The binder covers a mostly helical surface of the flagellar protein FliT from Gammaproteobacteria, where leucines lie among lysines, acidic residues and glutamines. It is a nanobody of 126 residues, numbered sequentially along its chain rather than by an antibody scheme. All structures and outcomes here are computed predictions, and none has been tested by experiment.

The target sequence is MQLAKKAELCQKLREKIDLLLESESYDIELVVALNDQLGQLLVQAVDPSEDVEQHALFLQQNLDWLKVSMAKLSKEKDAVAVSMLQVQKGRRAKHSYTQHN

The starting nanobody is QVQLVESGGGLVQAGDSLRLSCAASGRTVVAIANGWFRQALGKEREFVAVIRRLDGSTYYTDSVKGRFTISRDNAKNTVYLQMNSLKPEDTAVYYCARQTYYTDDDGTYEEDYDYWGQGTQVTVSS

Predicted complex (target, then binder):
Amino acid sequence: MQLAKKAELCQKLREKIDLLLESESYDIELVVALNDQLGQLLVQAVDPSEDVEQHALFLQQNLDWLKVSMAKLSKEKDAVAVSMLQVQKGRRAKHSYTQHN
Amino acid sequence: QVQLVESGGGLVQAGDSLRLSCAASGRTVVAIANGWFRQALGKEREFVAVIRRLDGSTYYTDSVKGRFTISRDNAKNTVYLQMNSLKPEDTAVYYCARQTYYTDDDGTYEEDYDYWGQGTQVTVSS
């Protein structure tokens, strides 16, 4: 997938997760599913023709967002915080744990 | 895998109502959106309605606005299509569909959906 398209998808995923997290009774299953998809996009292999600086900015933007989002989470949102921490560590796609047949 | 099963189709007269149900079995993946499509004999399958899980928003093709209502019961993992004031032009096989991966679309295209039911026939006689 082209970096520009991947960045656009990641931005829209972040916006949807942010919107969900504004509710006191947010849909935790949906937040986890969207965050898992975000993680899959972040760990996709880099196209060798892609600009290294733009790819680094893309990763940094998403990591900065994750740091802010985790800082906002409360105890009742622990499952979401764990999912976001695993994306921050870059482990998500290597284990394929976000996919079910 | 998720399997979708439609029910509630049948033969009715113009002006009647029907309620279609779409039940999911083997549920292991959250739906981002749920949709209904229909295919009349000799025609391409067309979009009817979508309900989006994020905000509960709905959208309908113009020919059914005000007559059809899509709804979702998350506890039962079931989606409904209430069809009122049915017309002969509504005669078709109705398919429910489920989107499980975000595609940056609004849920009105067949390509947005990765799971499909086998369909239920709705026939509206004049």
């Amino acid at each position: 997938m082209q970096l520009a398209k991947k960045a656009e998808l990641c931005q829209k995923l972040r916006e949807k997760i942010d919107l969900l997290l504004e509710s006191e009774s947010y849909d935790i299953e949906l937040v986890v599913a969207l965050n898992d998809q975000l993680g899959q996009l972040l760990v996709q292999a880099v196209d060798p023709s892609e600009d290294v600086e733009q790819h680094a900015l893309f990763l940094q933007q998403n990591l900065d967002w994750l740091k802010v989002s985790m800082a906002k989470l409360s105890k009742e949102k622990d499952a979401v915080a764990v999912s976001m921490l695993q994306v921050q560590k870059g482990r998500r796609a290597k284990h394929s744990y976000t996919q079910h047949n | 895998q998720v399997q979708l099963v439609e029910s509630g189709g049948g033969l009715v007269q113009a002006g009647d109502s029907l309620r279609l149900s779409c039940a999911a079995s083997g549920r292991t993946v959250v739906a981002i959106a749920n949709g209904w499509f229909r295919q009349a004999l000799g025609k391409e399958r067309e979009f009817v309605a979508v309900i989006r899980r994020l905000d509960g928003s709905t959208y309908y093709t113009d020919s059914v606005k005000g007559r059809f209502t899509i709804s979702r019961d998350n506890a039962k993992n079931t989606v409904y299509l209430q069809m009122n004031s049915l017309k002969p032009e509504d005669t078709a096989v109705y398919y429910c569909a489920r989107q499980t991966y975000y595609t940056d679309d609004d849920g009105t295209y067949e390509e947005d959906y990765d799971y499909w039911g086998q369909g239920t026939q709705v026939t509206v006689s004049s």

In the starting model, the binder's CDR1 loop rests Val30 and Ile32 on the target's Glu29, Leu30 and Leu34. CDR2 supplies Arg53 and Leu54 near target Leu30, while CDR3 brings Tyr101, Tyr102 and Asp104 to the target's first helix and Gln37. Every change is to the binder, and each trial is compared with the baseline, the best design up to that point.

Trial 1 changes arginine 53 to lysine, leucine 54 to phenylalanine, tyrosine 101 to threonine and tyrosine 102 to aspartate. For this variant, the predicted strength of binding shrinks. No reliable pose emerges, so the new contacts are unknown. Binder Tyr102 lies against the target's Leu9, Lys12, Leu13 and Lys16, and a short, charged aspartate is probably a poor substitute among those leucines, though any of the four changes could contribute.

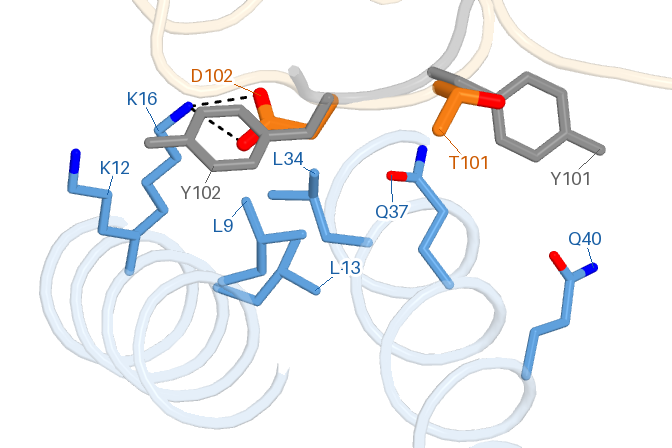
Tyrosine 102 to aspartate and tyrosine 101 to threonine near target Leu13, Lys16 and Gln37, with old side chains gray, new ones orange and target residues blue. Each close-up shows one of several predicted models, with close polar atoms joined by dashes; the text counts only contacts that most of the models share.

Trial 2 changes aspartate 104 to lysine and aspartate 114 to glutamine, both in CDR3. Predicted binding improves, and this becomes the baseline. Binder Asp104 forms a salt bridge with target Lys12 but sits near the like charge of Glu8; the lysine makes no lasting contact, nor does either residue at 114. Binder Tyr102 trades target Leu9 and Lys12 for Leu34. Relief of repulsion may help, but the contacts do not clearly explain the gain.

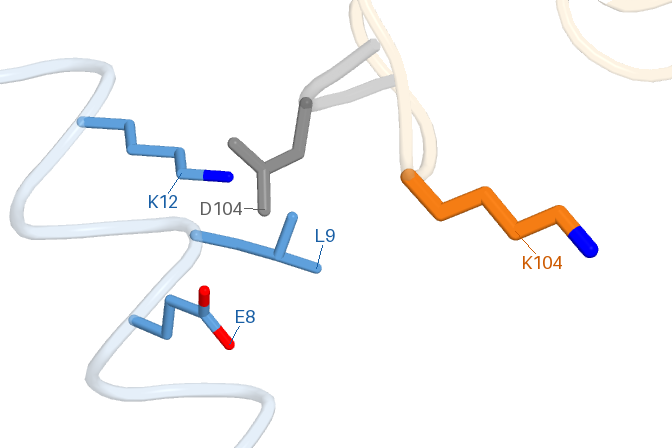
Aspartate 104 to lysine, with target Glu8, Leu9 and Lys12.

Trial 3 builds serine 57 to threonine, tyrosine 102 to tryptophan and lysine 104 to aspartate into the baseline. The variant is the weaker binder in the model. The larger ring of Trp102 adds target Leu9 and Lys12, and Asp104 recovers both its salt bridge and its unfavorable neighbor, Glu8. Position 57 stays off the target, while binder Val30 loses target Leu30. These mixed contacts identify no single cause.

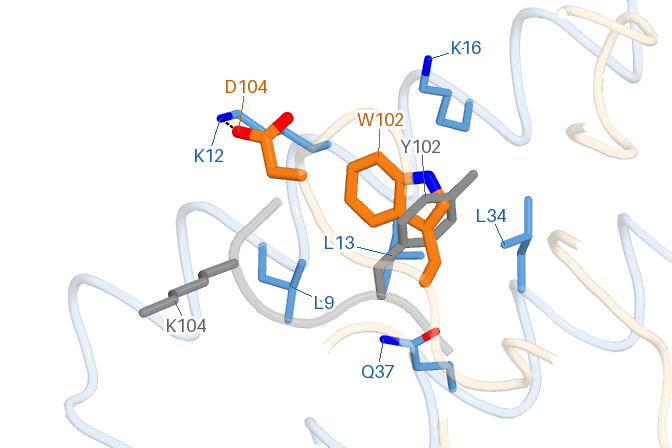
Tyrosine 102 to tryptophan and lysine 104 to aspartate, with target Leu9, Lys12, Leu13 and Lys16.

In trial 4, changing isoleucine 32 to phenylalanine, leucine 54 to alanine, tyrosine 102 to tryptophan and lysine 104 to aspartate is predicted to strengthen binding. All four carry forward. Where Ile32 only grazes the target, Phe32 settles against its Leu30, Ala33 and Leu34, a nonpolar patch well suited to a broad ring. Ala54 gives up most of the leucine's packing. Trp102 again spreads across the first helix, and Asp104 pairs with target Lys12, now clear of Glu8. Since those two changes also appear in trial 3, the difference plausibly lies with Phe32, Ala54 or keeping Ser57.

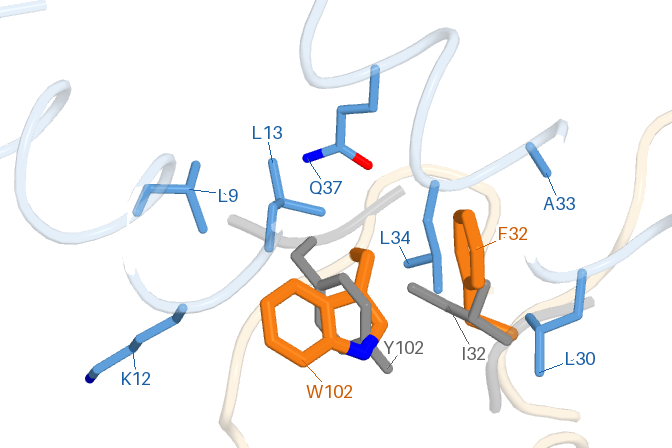
Tyrosine 102 to tryptophan and isoleucine 32 to phenylalanine, with target Leu13, Leu30, Ala33 and Leu34.

Trial 5 changes arginine 53 to tyrosine, tyrosine 101 to threonine and threonine 103 to aspartate. The computed strength of binding shrinks sharply, and the model finds no trustworthy pose. Binder Arg53 forms salt bridges with the target's Asp27 and Glu29, which a neutral tyrosine cannot do. Threonine also offers less surface than the ring at 101 that meets target Leu9 and Gln37.

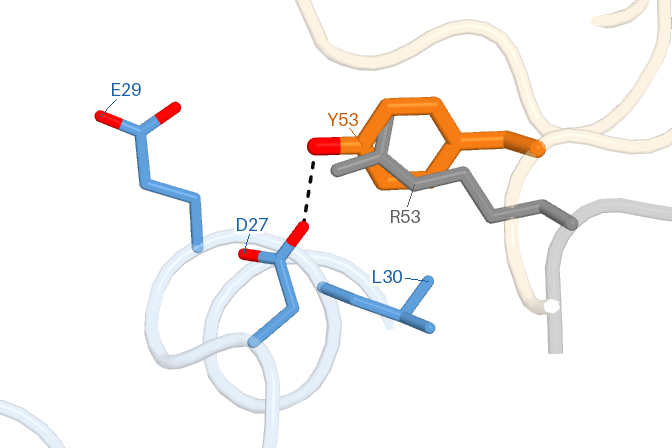
Arginine 53 to tyrosine, with target Asp27, Glu29 and Leu30.

Trial 6 changes arginine 53 to lysine, alanine 54 to arginine and tyrosine 101 to tryptophan. Predicted binding worsens greatly. Lys53 keeps both salt bridges, but Arg54 places a positive charge beside the target's Lys16. Trp101 leaves target Leu9 and lies along Gln37, Gln40 and Leu41. Charge repulsion and the shifted ring are both reasonable suspects.

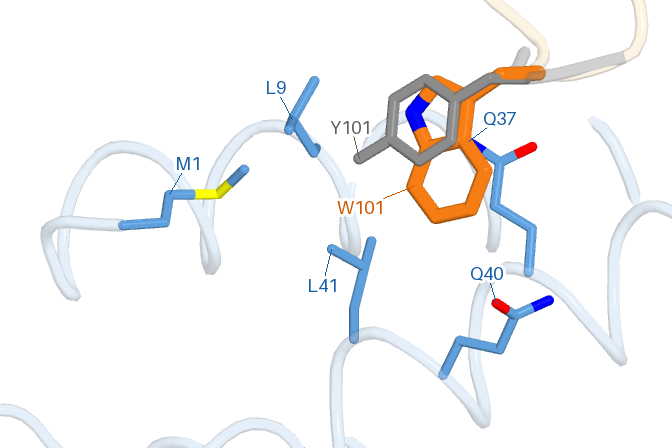
Tyrosine 101 to tryptophan, with target Leu9, Gln37, Gln40 and Leu41.

Trial 7 combines phenylalanine 32 to leucine, arginine 53 to asparagine and tyrosine 101 to phenylalanine. The variant is expected to be much the weaker binder, and it cannot be placed with confidence. Asparagine is too short and lacks the charge to replace arginine at the target's acidic pair, while leucine offers less surface to the patch around target Leu34. The effect of Phe101 cannot be separated from these.

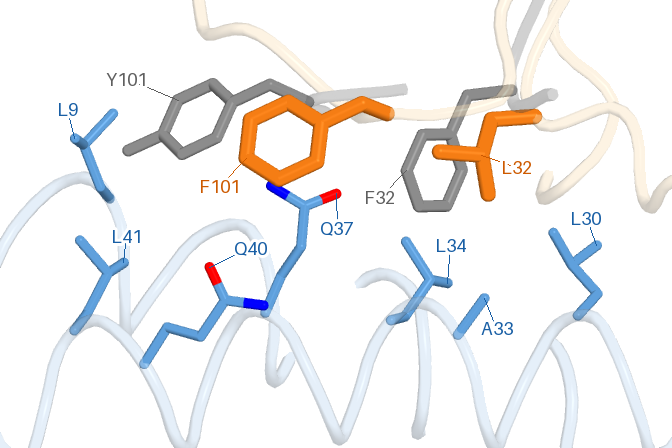
Phenylalanine 32 to leucine and tyrosine 101 to phenylalanine, with target Leu9, Leu30, Leu34 and Gln37.

In trial 8, changing alanine 31 to serine, phenylalanine 32 to leucine and alanine 54 to leucine is predicted to weaken binding substantially. Position 31 stays out of contact. Leu32 merely brushes the target's Leu30 and Leu34, and Leu54 reaches its Leu20. The binder's Arg53, Tyr101 and Trp102 each lose a leucine contact, and Asp104 nears target Glu8. The spread of losses suggests that the whole binder sits less snugly.

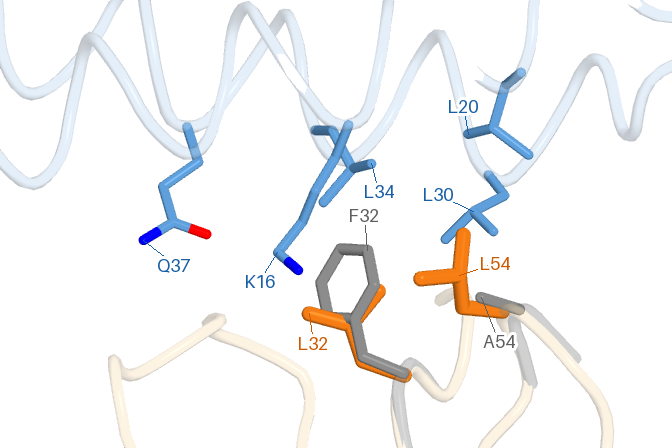
Phenylalanine 32 to leucine and alanine 54 to leucine near target Leu20, Leu30 and Leu34, with the old binder laid onto the new pose.

Trial 9 changes valine 30 to phenylalanine, phenylalanine 32 to histidine and aspartate 104 to tryptophan. The modelled strength of binding drops steeply, with no dependable pose. Histidine keeps a ring at 32, but a smaller, more polar one that probably suits the target's leucines less well. The variant also adds bulk near target Glu29 and removes the charge paired with Lys12.

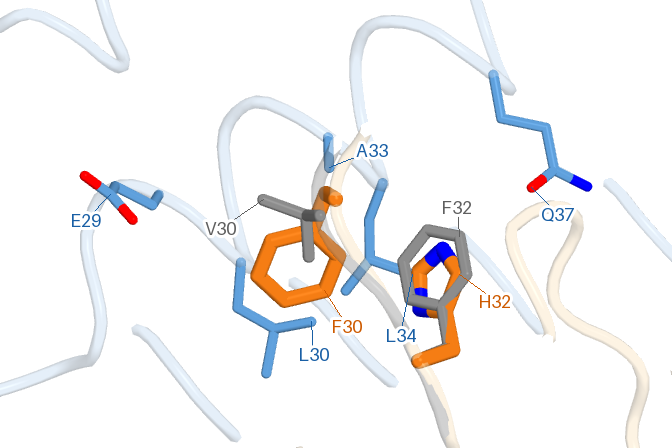
Phenylalanine 32 to histidine and valine 30 to phenylalanine near target Glu29, Ala33 and Leu34, with the variant laid onto the earlier design's pose.

Trial 10 changes phenylalanine 32 to methionine and arginine 53 to asparagine. Predicted binding worsens markedly. Met32 keeps the target's Ala33 and Leu34 but misses its Leu30, and Asn53 loses both salt bridges. The binder's Tyr101 and Trp102 each shed a leucine contact too. Asp104 finds target Lys5 and Leu9 but approaches Glu8, which apparently does not repay the losses.

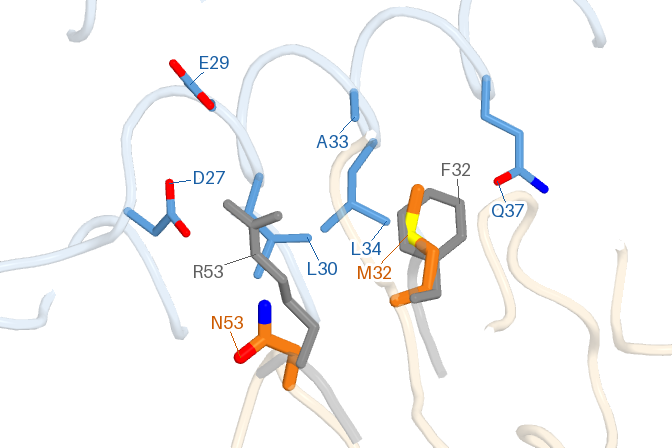
Phenylalanine 32 to methionine and arginine 53 to asparagine, with target Asp27, Glu29, Leu30 and Leu34.

Trial 11 combines threonine 28 to glycine, valine 30 to leucine and tyrosine 101 to phenylalanine. This variant is the stronger binder by prediction and becomes the baseline. The longer leucine at binder position 30 keeps the target's Glu29 and Ala33 and also reaches the target's own Leu30. Phe101 retains target Leu9 and Gln37, so those contacts need no hydroxyl. Position 28 makes no steady contact. Fuller nonpolar packing may explain the gain, though no change is isolated. In this design, binder Thr103 makes a backbone hydrogen bond with target Lys12, binder Asp105 pairs with Lys16, and Asp104 is only lightly engaged.

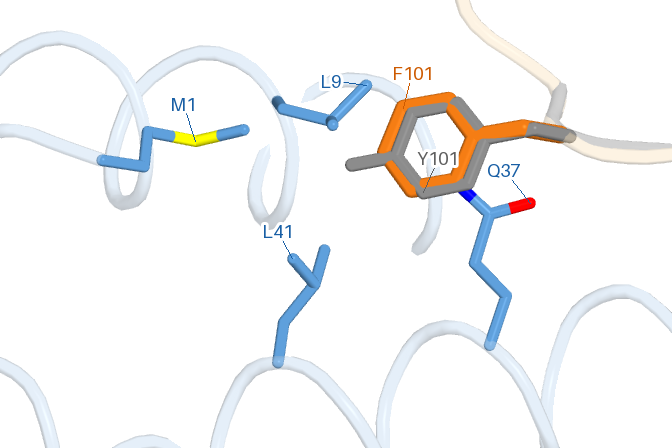
Tyrosine 101 to phenylalanine, with target Leu9, Gln37 and Leu41.

In trial 12, changing leucine 30 to phenylalanine, alanine 54 to leucine, phenylalanine 101 to leucine and tryptophan 102 to tyrosine is predicted to weaken binding greatly. Phe30 adds no partners, and Leu54 rests on target Leu30. In CDR3, Leu101 loses target Leu9 and scarcely meets Gln37, while Tyr102 loses Lys12. The polar links from binder Thr103 and Asp105 disappear, although Asp104 regains its salt bridge. The smaller side chains may seat this loop less well.

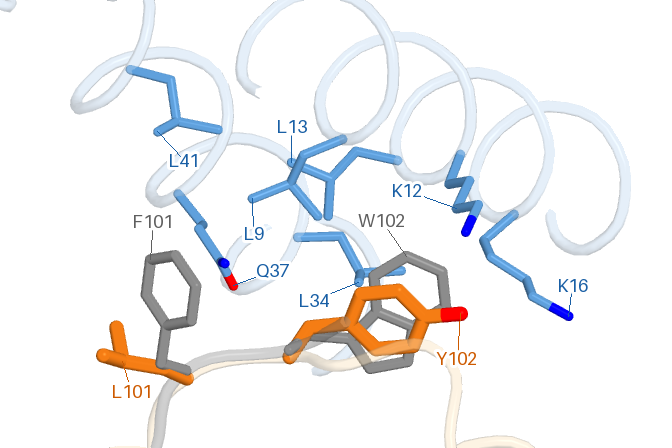
Tryptophan 102 to tyrosine and phenylalanine 101 to leucine, with target Leu9, Lys12, Leu13 and Gln37.

Trial 13 changes phenylalanine 32 to proline and alanine 54 to aspartate. The predicted strength of binding falls far, and no credible pose remains. Proline removes the aromatic ring from the target's nonpolar patch and may distort CDR1. Aspartate could in principle pair with target Lys16, but it also brings a charge close to target Leu30.

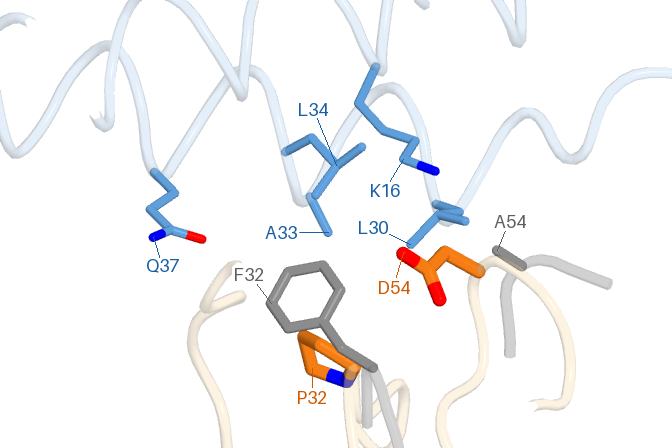
Phenylalanine 32 to proline and alanine 54 to aspartate, with target Lys16, Leu30 and Leu34.

Trial 14 changes phenylalanine 101 to tyrosine, tryptophan 102 to tyrosine, threonine 103 to isoleucine and aspartate 104 to alanine. Computed binding worsens severely, leaving the pose uncertain. Both tyrosines contact the target in earlier designs, so neither is inherently incompatible. Altering four consecutive residues may disturb how CDR3 meets target Lys12 and Gln37, but no contacts are available to confirm it.

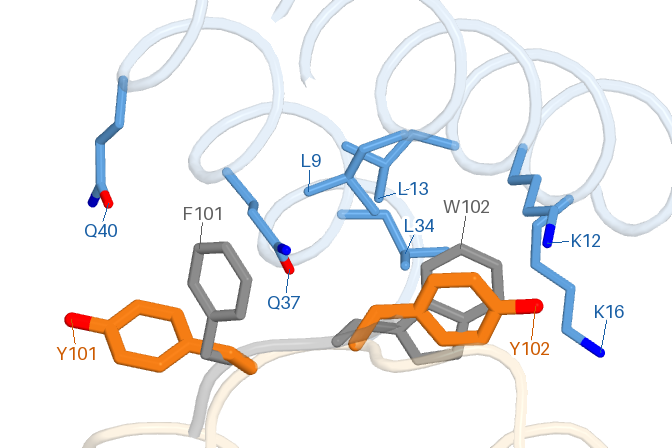
Tryptophan 102 to tyrosine and phenylalanine 101 to tyrosine, with target Leu9, Lys12, Lys16 and Gln37.

Trial 15 combines leucine 30 to valine, phenylalanine 101 to leucine, aspartate 104 to valine and aspartate 105 to tryptophan. The variant is by far the weaker binder in the model. Val30 keeps the same partners and Val104 leans on target Lys12, but Leu101 again misses target Leu9. Trp105 gives up the salt bridge to Lys16 without finding another contact, and binder Thr103 loses its hydrogen bond. The contacts therefore point toward CDR3.

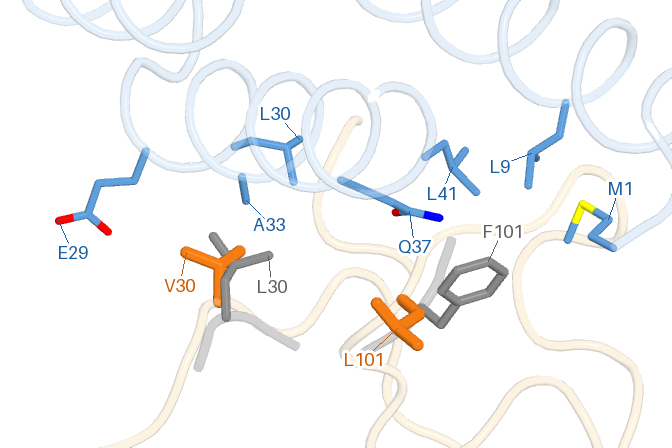
Leucine 30 to valine and phenylalanine 101 to leucine, with target Leu9, Glu29, Leu30 and Gln37.

In trial 16, changing leucine 30 to lysine, phenylalanine 32 to methionine and aspartate 105 to serine is predicted to weaken binding considerably. The model settles on no clear pose. Lysine might seem a match for target Glu29, but position 30 also faces the target's nonpolar Leu30 and Ala33. Methionine removes the neighboring ring, and serine cannot form a salt bridge with target Lys16.

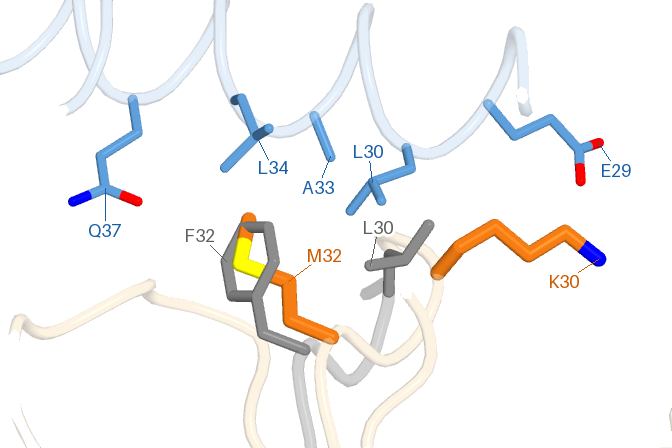
Phenylalanine 32 to methionine and leucine 30 to lysine, with target Glu29, Leu30, Ala33 and Leu34.

Trial 17 changes threonine 103 to arginine and aspartate 105 to phenylalanine. The expected strength of binding shrinks sharply. Arg103 loses the backbone hydrogen bond with target Lys12 and only skims Leu9, while Phe105 loses Lys16 and gains nothing. Binder Asp104 pairs with Lys12, evidently without compensating. A more positive loop probably suits this lysine-bearing helix poorly.

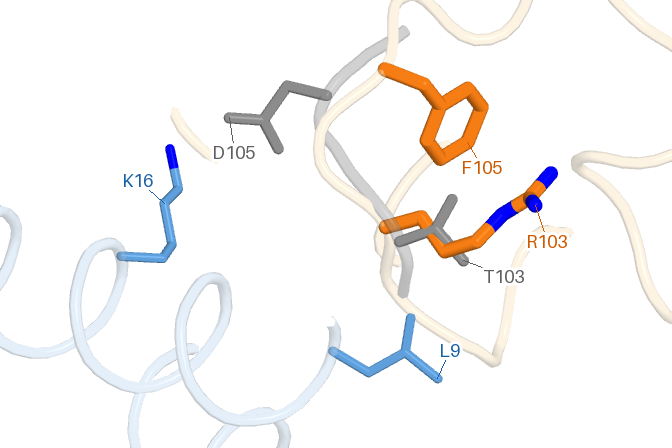
Threonine 103 to arginine and aspartate 105 to phenylalanine, with target Leu9 and Lys16.

Trial 18 changes leucine 30 to arginine and tryptophan 102 to phenylalanine. Predicted binding worsens greatly, and the pose is unresolved. As in trial 16, a charge replaces a leucine that faces partly nonpolar surface. Phenylalanine also offers less area than Trp102, which spans the target's Lys12, Leu13, Lys16 and Leu34. Either change could be responsible.

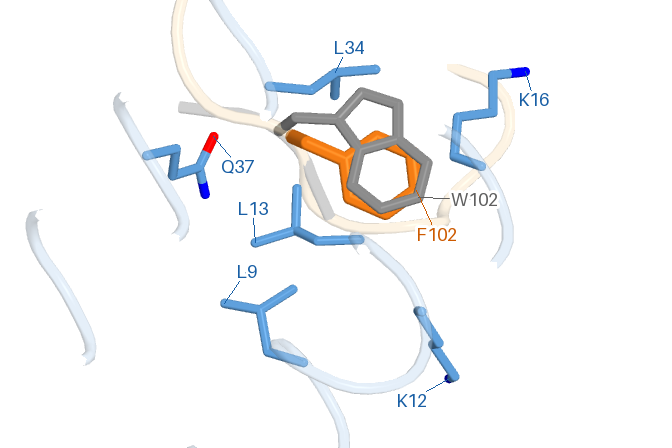
Tryptophan 102 to phenylalanine, with target Lys12, Leu13, Lys16 and Leu34.

The best design is that of trial 11, which has a confidently modelled interface and is predicted to bind far better than the start. It carries Gly28, Leu30, Phe32, Ala54, Phe101, Trp102 and Gln114, with position 104 back at aspartate.

Its sequence is QVQLVESGGGLVQAGDSLRLSCAASGRGVLAFANGWFRQALGKEREFVAVIRRADGSTYYTDSVKGRFTISRDNAKNTVYLQMNSLKPEDTAVYYCARQTFWTDDDGTYEEDYQYWGQGTQVTVSS

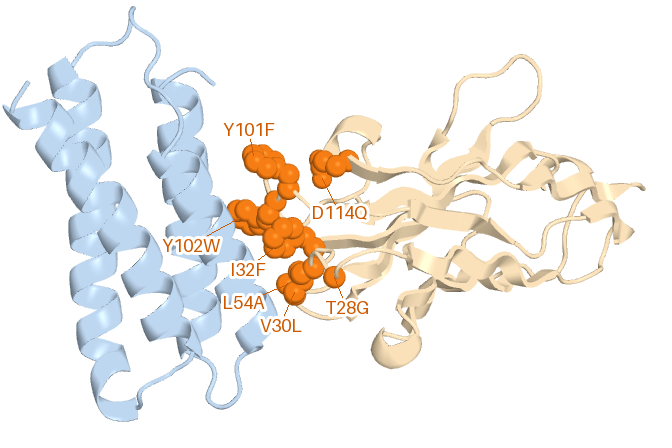
The whole final complex, with the target pale blue, the binder pale orange and side chains that differ from the start as orange spheres.

The predictions favor a nonpolar center with matched charges at its edges, although every trial combines changes and individual preferences remain inferences. In CDR1, they favor leucine at binder position 30 and phenylalanine at 32, covering the target's Leu30, Ala33 and Leu34. In CDR3, they favor phenylalanine at 101 against target Leu9 and Gln37, and tryptophan at 102 bridging both helices with a backbone hydrogen bond to Gln37. Around these, binder Arg53 meets target Asp27 and Glu29, Thr103 hydrogen-bonds with target Lys12, and Asp105 pairs with target Lys16. A small residue serves at 54, and the salt bridge from 104 appears dispensable.

The predictions argue against smaller or more polar residues at 32, nonaromatic residues at 101 and shrinking the tryptophan at 102. They also disfavor a positive charge at 30, 54 or 103, and removing the charge from 53 or 105.